# Side-chain chemistry of a minibinder against acylphosphatase

This site on acylphosphatase presents a mixed chemical problem. A loop offers a large tryptophan ring and polar backbone groups, while the adjoining helix carries both an arginine and a glutamate. A binder has to cover nonpolar surface while finding partners for any polar groups it takes out of water.

All structures here are computed, and each effect on binding reflects a prediction model's assessment of the interface, not a measurement.

Target sequence: MKRPGRDRRPLRRPALSCLNPGIEHGERPVTEAKTVRVVIEGRVQGVWFRGWTIEQAAARGLAGWVRNRSDGRVEALFHGPAVTVDDMVAACRHGPAAAAVTRVTVEPAVEAVGHDFHQRPTA

Starting binder: DEIERILELGDKNYDKIRKYLKKNMPEEYALLMKYIKGKMSFEEFKKELENMSPEKRRILIEGFQ

Predicted structure:
């Protein structure tokens, strides 16, 4: 009878001392959160960019907001896991089908946000 | 023109429009979601709005305000 060399389930998330609520092993650096402020230029107003952003950010579980700027740009704040935020920003370079994005400017932000993603008034 | 007005109102009042369509016009809600999620082009979306009856377009405009 052969002995499996892979007993002890090393892939079990260290649950050996799984006594602390909420510290089950899932707090990995790979899920580091970040917040960015994004300004989107081009033909980006009047093409449902804000509605598109709301749906895309919500689908990714991101928090933050989106708004039109009176100068014709779209501005957004995205908060969530760093890789997810990066993916959202990449999507903004294309936008909804009717948009013609010409520039996306991204900068780090420290603004506090809640858990949802919503539209803000034009600024 | 009615199509341009529908597009303008929807762009400006997205959350209100989404809720109105979901509650009252589920077929049009599905159409909106296809466009927003990138499964339909803007030209296709406009064409679907053009294919609606004039009465239905007026209902949309009233509900979008």
């Amino acid at each position: 009878m052969k002995r499996p060399g892979r007993d002890r389930r090393p892939l079990r998330r260290p649950a050996l001392s799984c006594l602390n609520p909420g510290i089950e092993h899932g707090e990995r650096p790979v899920t580091e959160a970040k917040t960015v402020r994004v300004v989107i230029e081009g033909r980006v107003q009047g093409v449902w960019f804000r509605g598109w952003t709301i749906e895309q950010a919500a689908a990714r579980g991101l928090a933050g907001w989106v708004r039109n700027r009176s100068d014709g740009r779209v501005e957004a704040l995205f908060h969530g896991p760093a890789v997810t935020v990066d993916d959202m920003v990449a999507a903004c370079r294309h936008g909804p089908a009717a948009a013609a994005v010409t520039r996306v400017t991204v900068e780090p932000a420290v603004e506090a946000v809640g858990h949802d993603f919503h539209q803000r008034p034009t600024a | 023109d009615e199509i341009e007005r529908i597009l303008e109102l929807g762009d400006k009042n997205y959350d209100k429009i989404r809720k109105y369509l979901k509650k009252n016009m589920p077929e049009e809600y599905a159409l909106l979601m296809k466009y927003i999620k990138g499964k339909m082009s803007f030209e296709e979306f406009k064409k679907e709005l053009e294919n609606m009856s004039p009465e239905k377009r007026r209902i949309l405009i009233e509900g979008f305000q």

In the starting model, binder residues D11, Y14, L32, Y35, I36 and F45 lie against target W48. Binder D11 also pairs with target R50, and binder Y14 hydrogen bonds to target E55. Every replacement is in the binder, and each mutant is compared with its parent, the best design up to that point.

## 1. Y14→Q

Y14→Q is expected to reduce affinity sharply. In the parent, this helix 2 tyrosine rests against target W48, G51 and E55 and hydrogen bonds to the glutamate. Glutamine can form hydrogen bonds too, so the missing ring is a plausible cause, although the mutant cannot be placed reliably on the target. Y14 stays.

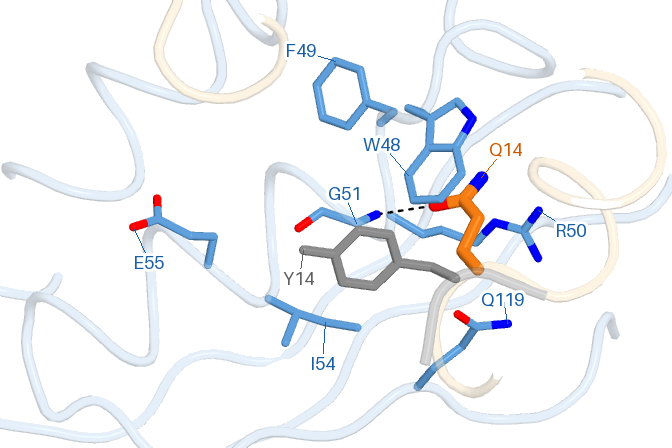
Y14→Q, with the old side chain in gray, the new one in orange and target residues including W48, G51 and E55 in blue. The close-ups each come from a single predicted structure, whose polar contacts are dashed; only those that persist from model to model count as bonds in the text.

## 2. D11→N

With D11→N, the modelled interaction gets much weaker. The helix 1 aspartate hydrogen bonds to the backbone of target G46 and W48 and forms a salt bridge with target R50. Asparagine is similar in size but neutral, and gives no dependable binding geometry, which suggests that the charge matters. The parent is retained.

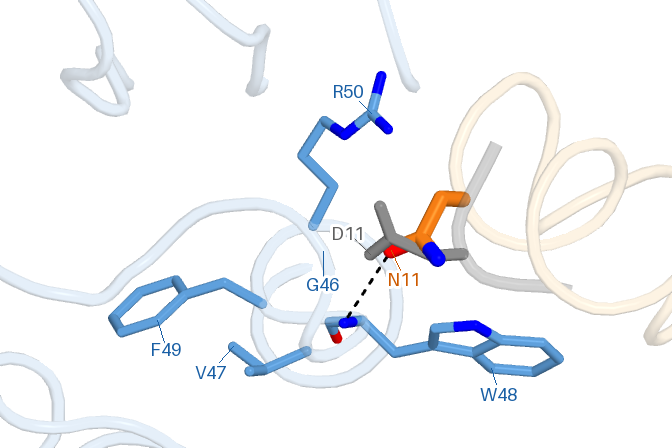
D11→N beside the target segment from G46 to R50.

## 3. L32→I/F42→H

The pair L32→I/F42→H is predicted to destabilize the complex and is dropped. Binder L32 in helix 3 touches target W48, and binder F42 in helix 4 touches target A98. Altered branching or a more polar ring could disturb these contacts, but the mutant's placement is uncertain and the effects cannot be separated.

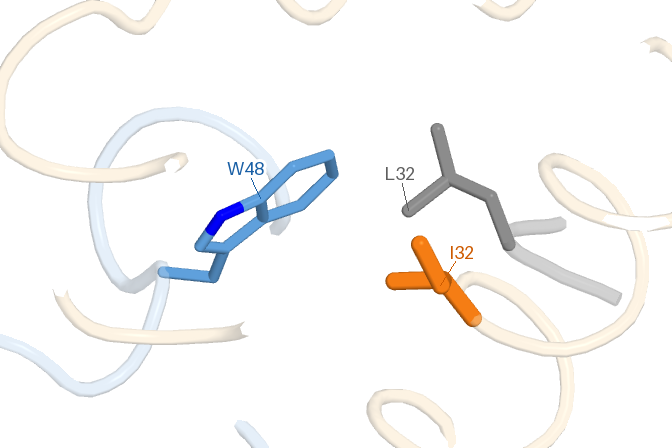
L32→I next to target W48.

## 4. Y14→R/L32→I

Y14→R/L32→I is expected to reduce affinity, so the parent stands. Both original side chains lie against target W48, and no trustworthy arrangement emerges for the mutant. Arginine could in principle pair with target E55, but it lacks tyrosine's aromatic face. Either replacement may contribute to the loss.

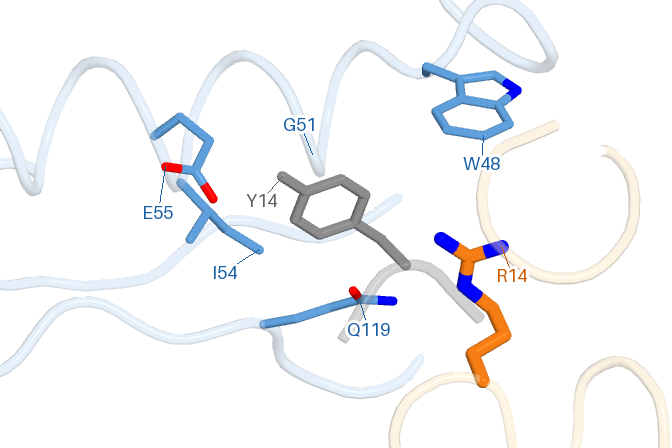
Y14→R laid onto the parent's pose, near target W48, G51 and E55.

## 5. D11→E

D11→E is predicted to stabilize the complex, and this mutant becomes the parent. Glutamate keeps the salt bridge to target R50 and the hydrogen bond to the backbone of target W48. It also lies against R50, and its own backbone bonds to target Q119.

The longer side chain may seat the same charge more comfortably. That apparently outweighs losing its hydrogen bond to target G46, along with binder L7's backbone bond to W48 and binder F45's packing on that residue.

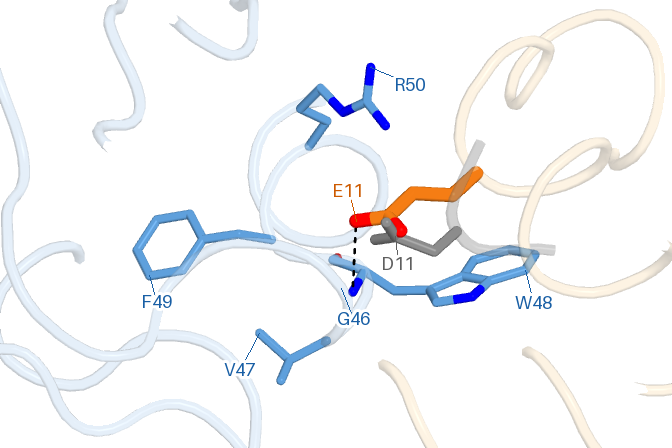
D11→E with target G46, W48 and R50.

## 6. Y14→R

On its own, Y14→R makes the modelled interaction far weaker and is discarded. The parent's tyrosine now spans target W48, G51, I54 and E55, hydrogen bonding to E55 and, through its backbone, to target Q119. The mutant has no reliable placement, so a charge complementary to E55 seems a poor substitute for the ring.

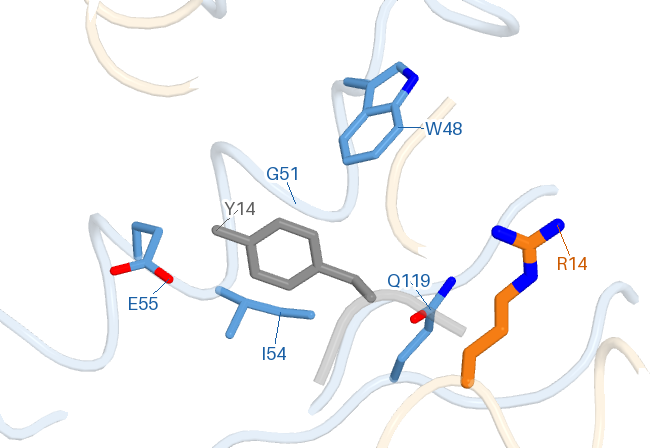
Y14→R superimposed on the parent's pose, with target W48, I54, E55 and Q119.

## 7. K23→E

K23→E is expected to enhance affinity greatly and is carried forward. Neither lysine nor glutamate at this helix 2 position makes a lasting contact with the target, so the contacts do not explain the gain. Reversing the charge might affect the binder's own fold or its overall electrostatics, but that is conjecture.

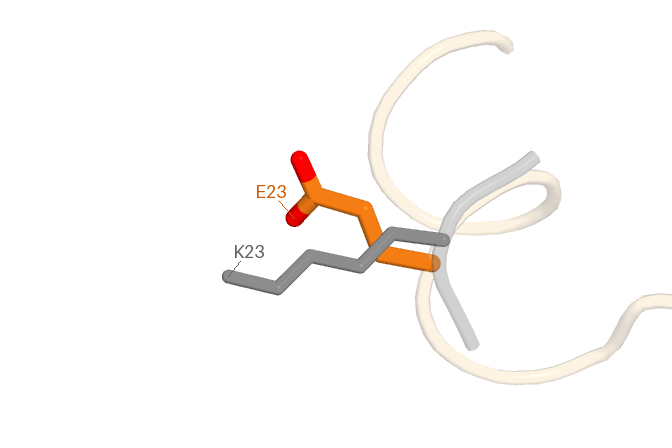
K23→E, with no target residue close enough to be drawn.

## 8. Y14→F/R18→Y

Y14→F/R18→Y is predicted to destabilize the complex severely. In the parent, both residues engage target E55, Y14 by a hydrogen bond and R18 by a salt bridge. The mutant lacks the hydroxyl at 14 and the charge at 18, and cannot be docked with confidence. Polar pairing with E55 probably matters, though neither replacement is isolated. Neither is kept.

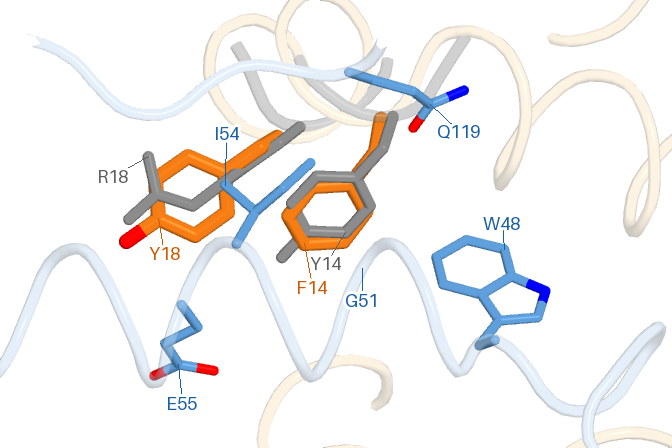
Y14→F/R18→Y near target W48, I54 and E55.

## 9. E11→D

The reversion E11→D is expected to reduce affinity substantially. Aspartate recovers its hydrogen bond to the backbone of target G46, and the earlier contacts of binder L7 and F45 with target W48 return. However, packing against target R50 disappears, as do the backbone bonds from binder positions 11 and 14 to target Q119. Glutamate's reach again appears useful, and E11 stays.

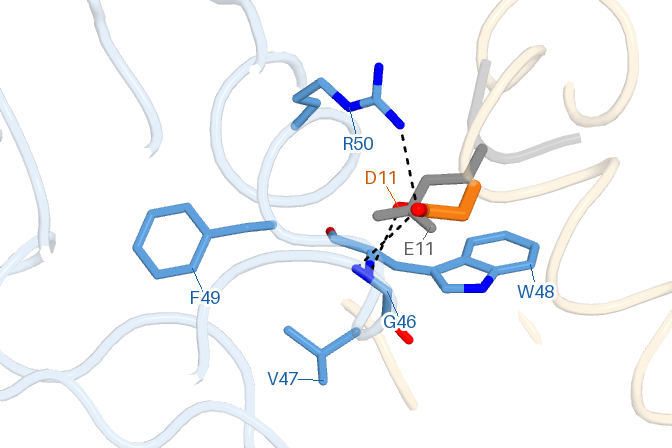
E11→D alongside target G46, W48 and R50.

## 10. E11→F/Y14→K

The modelled interaction becomes much weaker with E11→F/Y14→K, and the parent is unchanged. The mutant removes the carboxylate that pairs with target R50 and the ring that covers target W48 and G51. No credible binding mode remains, and either loss could be responsible.

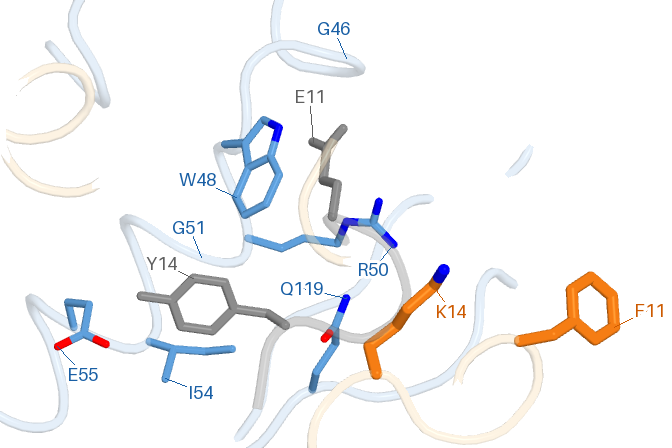
E11→F/Y14→K laid onto the parent's pose, with target G46, W48, R50 and E55.

## 11. Y14→E

Y14→E is predicted to destabilize the complex strongly and is set aside. It removes the aromatic surface that meets target W48, G51 and I54, and would put a negative charge near target E55. Repulsion may add to the lost packing, but the mutant's position is too uncertain to tell.

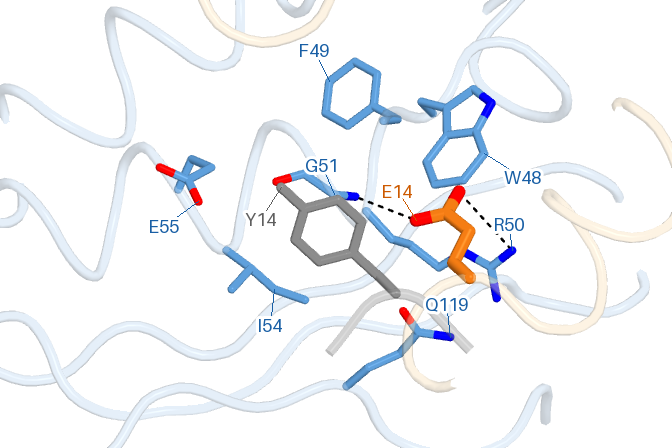
Y14→E among target W48, G51, I54 and E55.

## 12. L7→W

For L7→W, a large drop in affinity is expected. Both leucine and tryptophan at this helix 1 position contact target W48, but other contacts shift. Binder E11 stops packing against target R50 and moves its backbone bond from target Q119 to R50, while binder Y35 loses touch with target P96. The bulkier ring may nudge the binder out of its fit. L7 is retained.

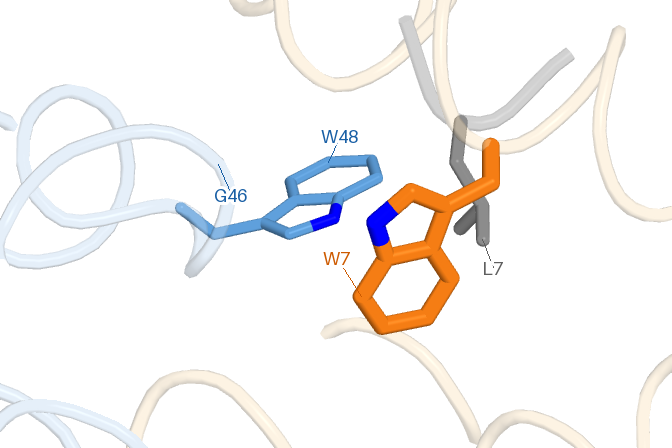
L7→W beside target G46 and W48.

## 13. F45→E

F45→E makes the modelled interaction much weaker and is not adopted. The parent's phenylalanine only grazes target W48, whereas glutamate lies against it and adds a hydrogen bond, so the contacts do not account for the result. One possibility is that a charge here disrupts nonpolar packing within the binder.

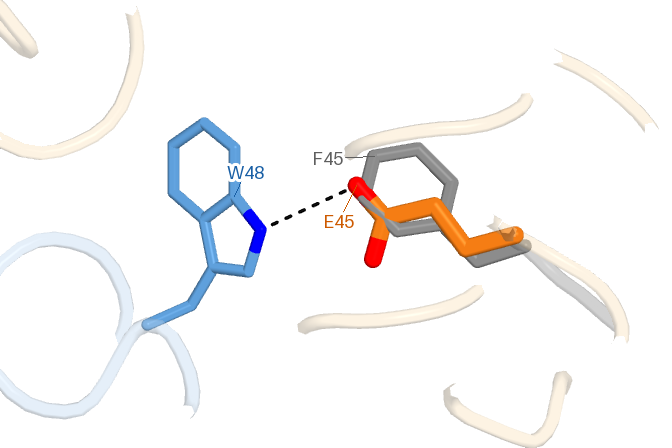
F45→E near target W48.

## 14. I17→F/G63→F

I17→F/G63→F is expected to enhance affinity, and both replacements pass into the parent. Isoleucine 17 has no persistent target contact, but phenylalanine reaches from helix 2 to target W48. Position 63, in helix 5, has no lasting contact before or after.

Elsewhere, binder D15 gains hydrogen bonds with target Q119. Binder E11 switches its backbone bond from Q119 to target R50 and stops packing on that arginine, and binder Y35 loses its bond to the backbone of target V47. Extra aromatic cover for W48 is an appealing explanation, but the contributions of F17 and F63 are not separated.

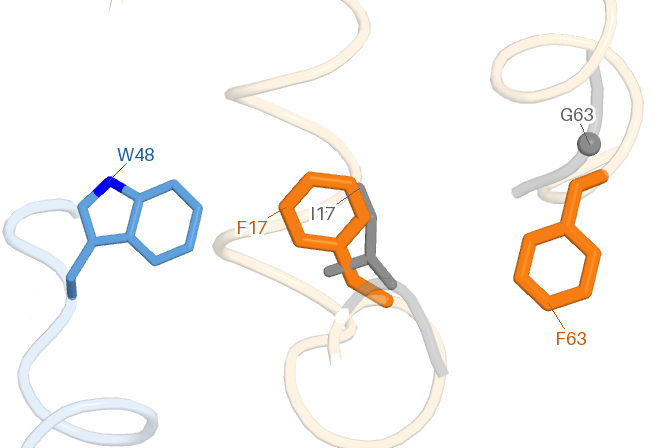
I17→F/G63→F, shown with target W48.

## 15. E11→A

E11→A is predicted to destabilize the complex greatly. Alanine can supply neither the salt bridge to target R50 nor the side-chain hydrogen bond to the backbone of target W48, and the mutant finds no well-defined placement. As with asparagine, the missing carboxylate is the likely cause. The parent keeps E11.

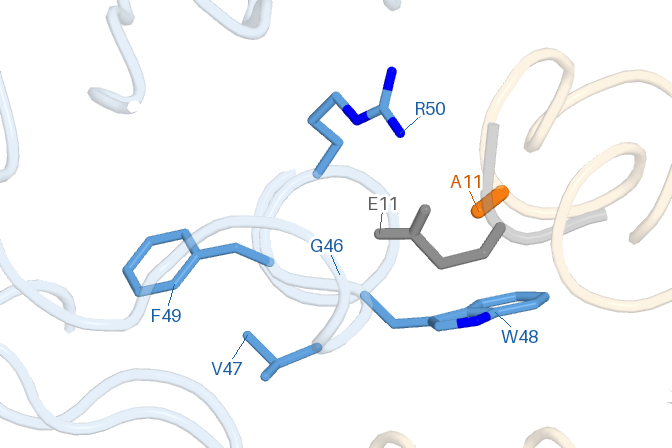
E11→A by the target segment from G46 to R50.

## 16. R18→N/L32→W

With R18→N/L32→W, the modelled interaction gets far weaker, and neither replacement is kept. Asparagine merely brushes target E55, where arginine makes a salt bridge. Tryptophan at 32 still contacts target W48. Binder E11 gains bonds to the backbone of target F49 and R50 but leaves target G46, and binder K12 loses its backbone bond to target Q119. Lost charge pairing, added bulk or both could be at fault.

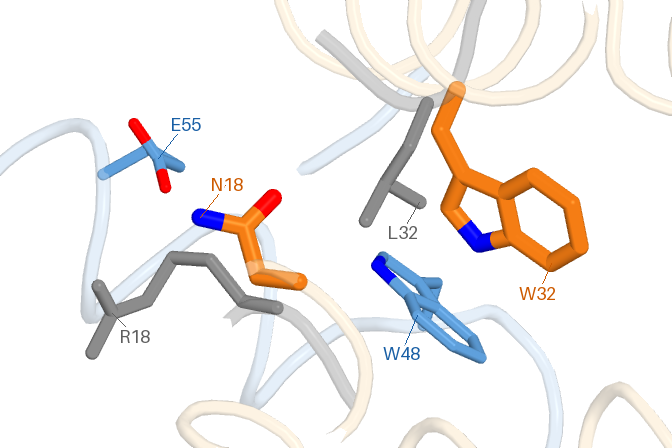
R18→N/L32→W with target W48 and E55.

## 17. Y14→N/I36→Q

Y14→N/I36→Q is expected to reduce affinity steeply, leaving the parent in place. Binder Y14 and I36 both cover target W48, G51 and E55. Glycine has no side chain, so it leaves a stretch of helix open to close packing, which polar amides may serve poorly. The mutant cannot be positioned reliably, and the share due to I36→Q is unknown.

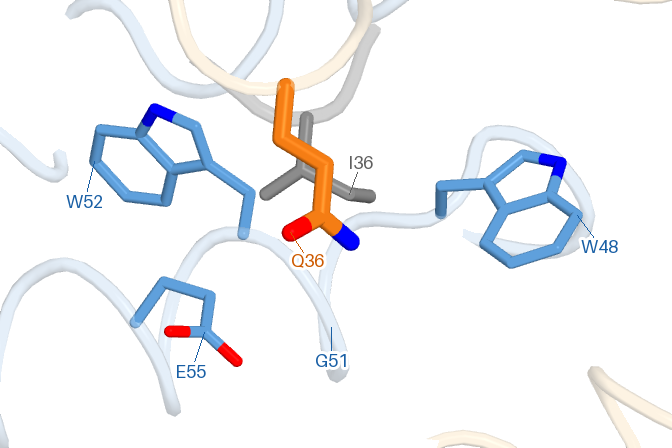
I36→Q overlaid on the parent's pose, with target W48, G51, W52 and E55.

## 18. F17→Y

F17→Y is predicted to destabilize the complex markedly, although it adds only a hydroxyl. Phenylalanine sits against target W48, while tyrosine hardly reaches it. Binder L7 trades its packing on W48 for a backbone hydrogen bond, and binder E11 shifts from target G46 toward the backbone of target F49 and R50. The hydroxyl may fit badly in these nonpolar surroundings. F17 stays.

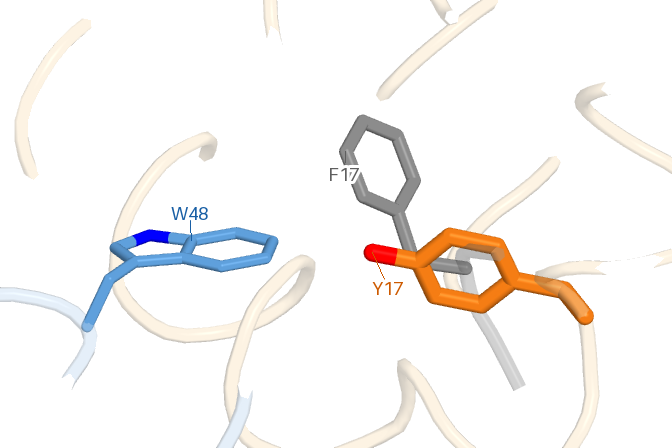
F17→Y next to target W48.

## 19. K12→L

K12→L leaves the modelled interaction much weaker and is not carried forward. In the parent, this helix 1 lysine bonds to target Q119 through its backbone. The mutant sits differently on the target, with leucine just skimming target D116. Since leucine has the same backbone groups, the old contact does not by itself explain the move.

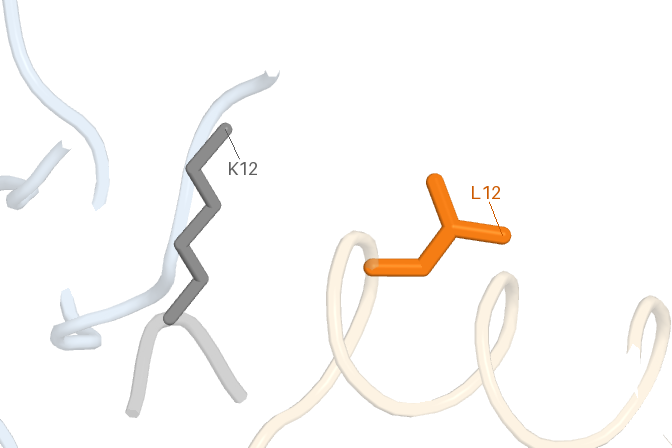
K12→L with the old binder laid onto the new pose and no target residue close enough to be drawn.

## The resulting design

The best design overall is mutant 14, which carries D11→E/I17→F/K23→E/G63→F. Its predicted interaction is far stronger than that of the starting binder, and its interface is modelled with confidence.

Final binder: DEIERILELGEKNYDKFRKYLKENMPEEYALLMKYIKGKMSFEEFKKELENMSPEKRRILIEFFQ

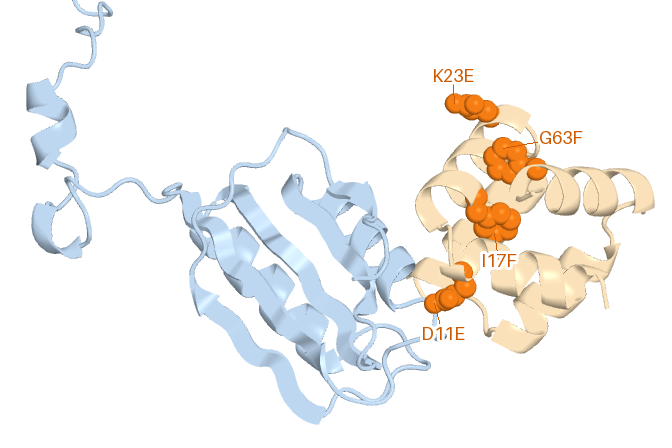
The whole final complex, with the target in pale blue, the binder in pale orange and the side chains that differ from the start as orange spheres.

## What this target wants from a binder

The predictions favor a close nonpolar enclosure for target W48, built from binder L7, Y14, F17, L32, Y35 and I36. Fit appears to count for more than size, since tryptophan at 7 and tyrosine at 17 both fare badly.

Around that enclosure, they favor matched polar groups. Binder position 11 needs a carboxylate, preferably glutamate, to meet target R50 and the loop backbone. Position 14 does best as tyrosine, which combines packing across the target helix with a hydrogen bond to target E55. Binder R18 adds a salt bridge to E55, although it, like L32 and I36, is replaced only in combination. Binder K12, Y14 and D15 hold target Q119 through hydrogen bonds involving the backbone.

Away from the main contacts, the models prefer glutamate to lysine at 23 and accept phenylalanine at 63 alongside F17. They argue against a neutral residue at 11, a nonaromatic polar or charged residue at 14, leucine at 12 and glutamate at 45, even though that last replacement adds a hydrogen bond to the target.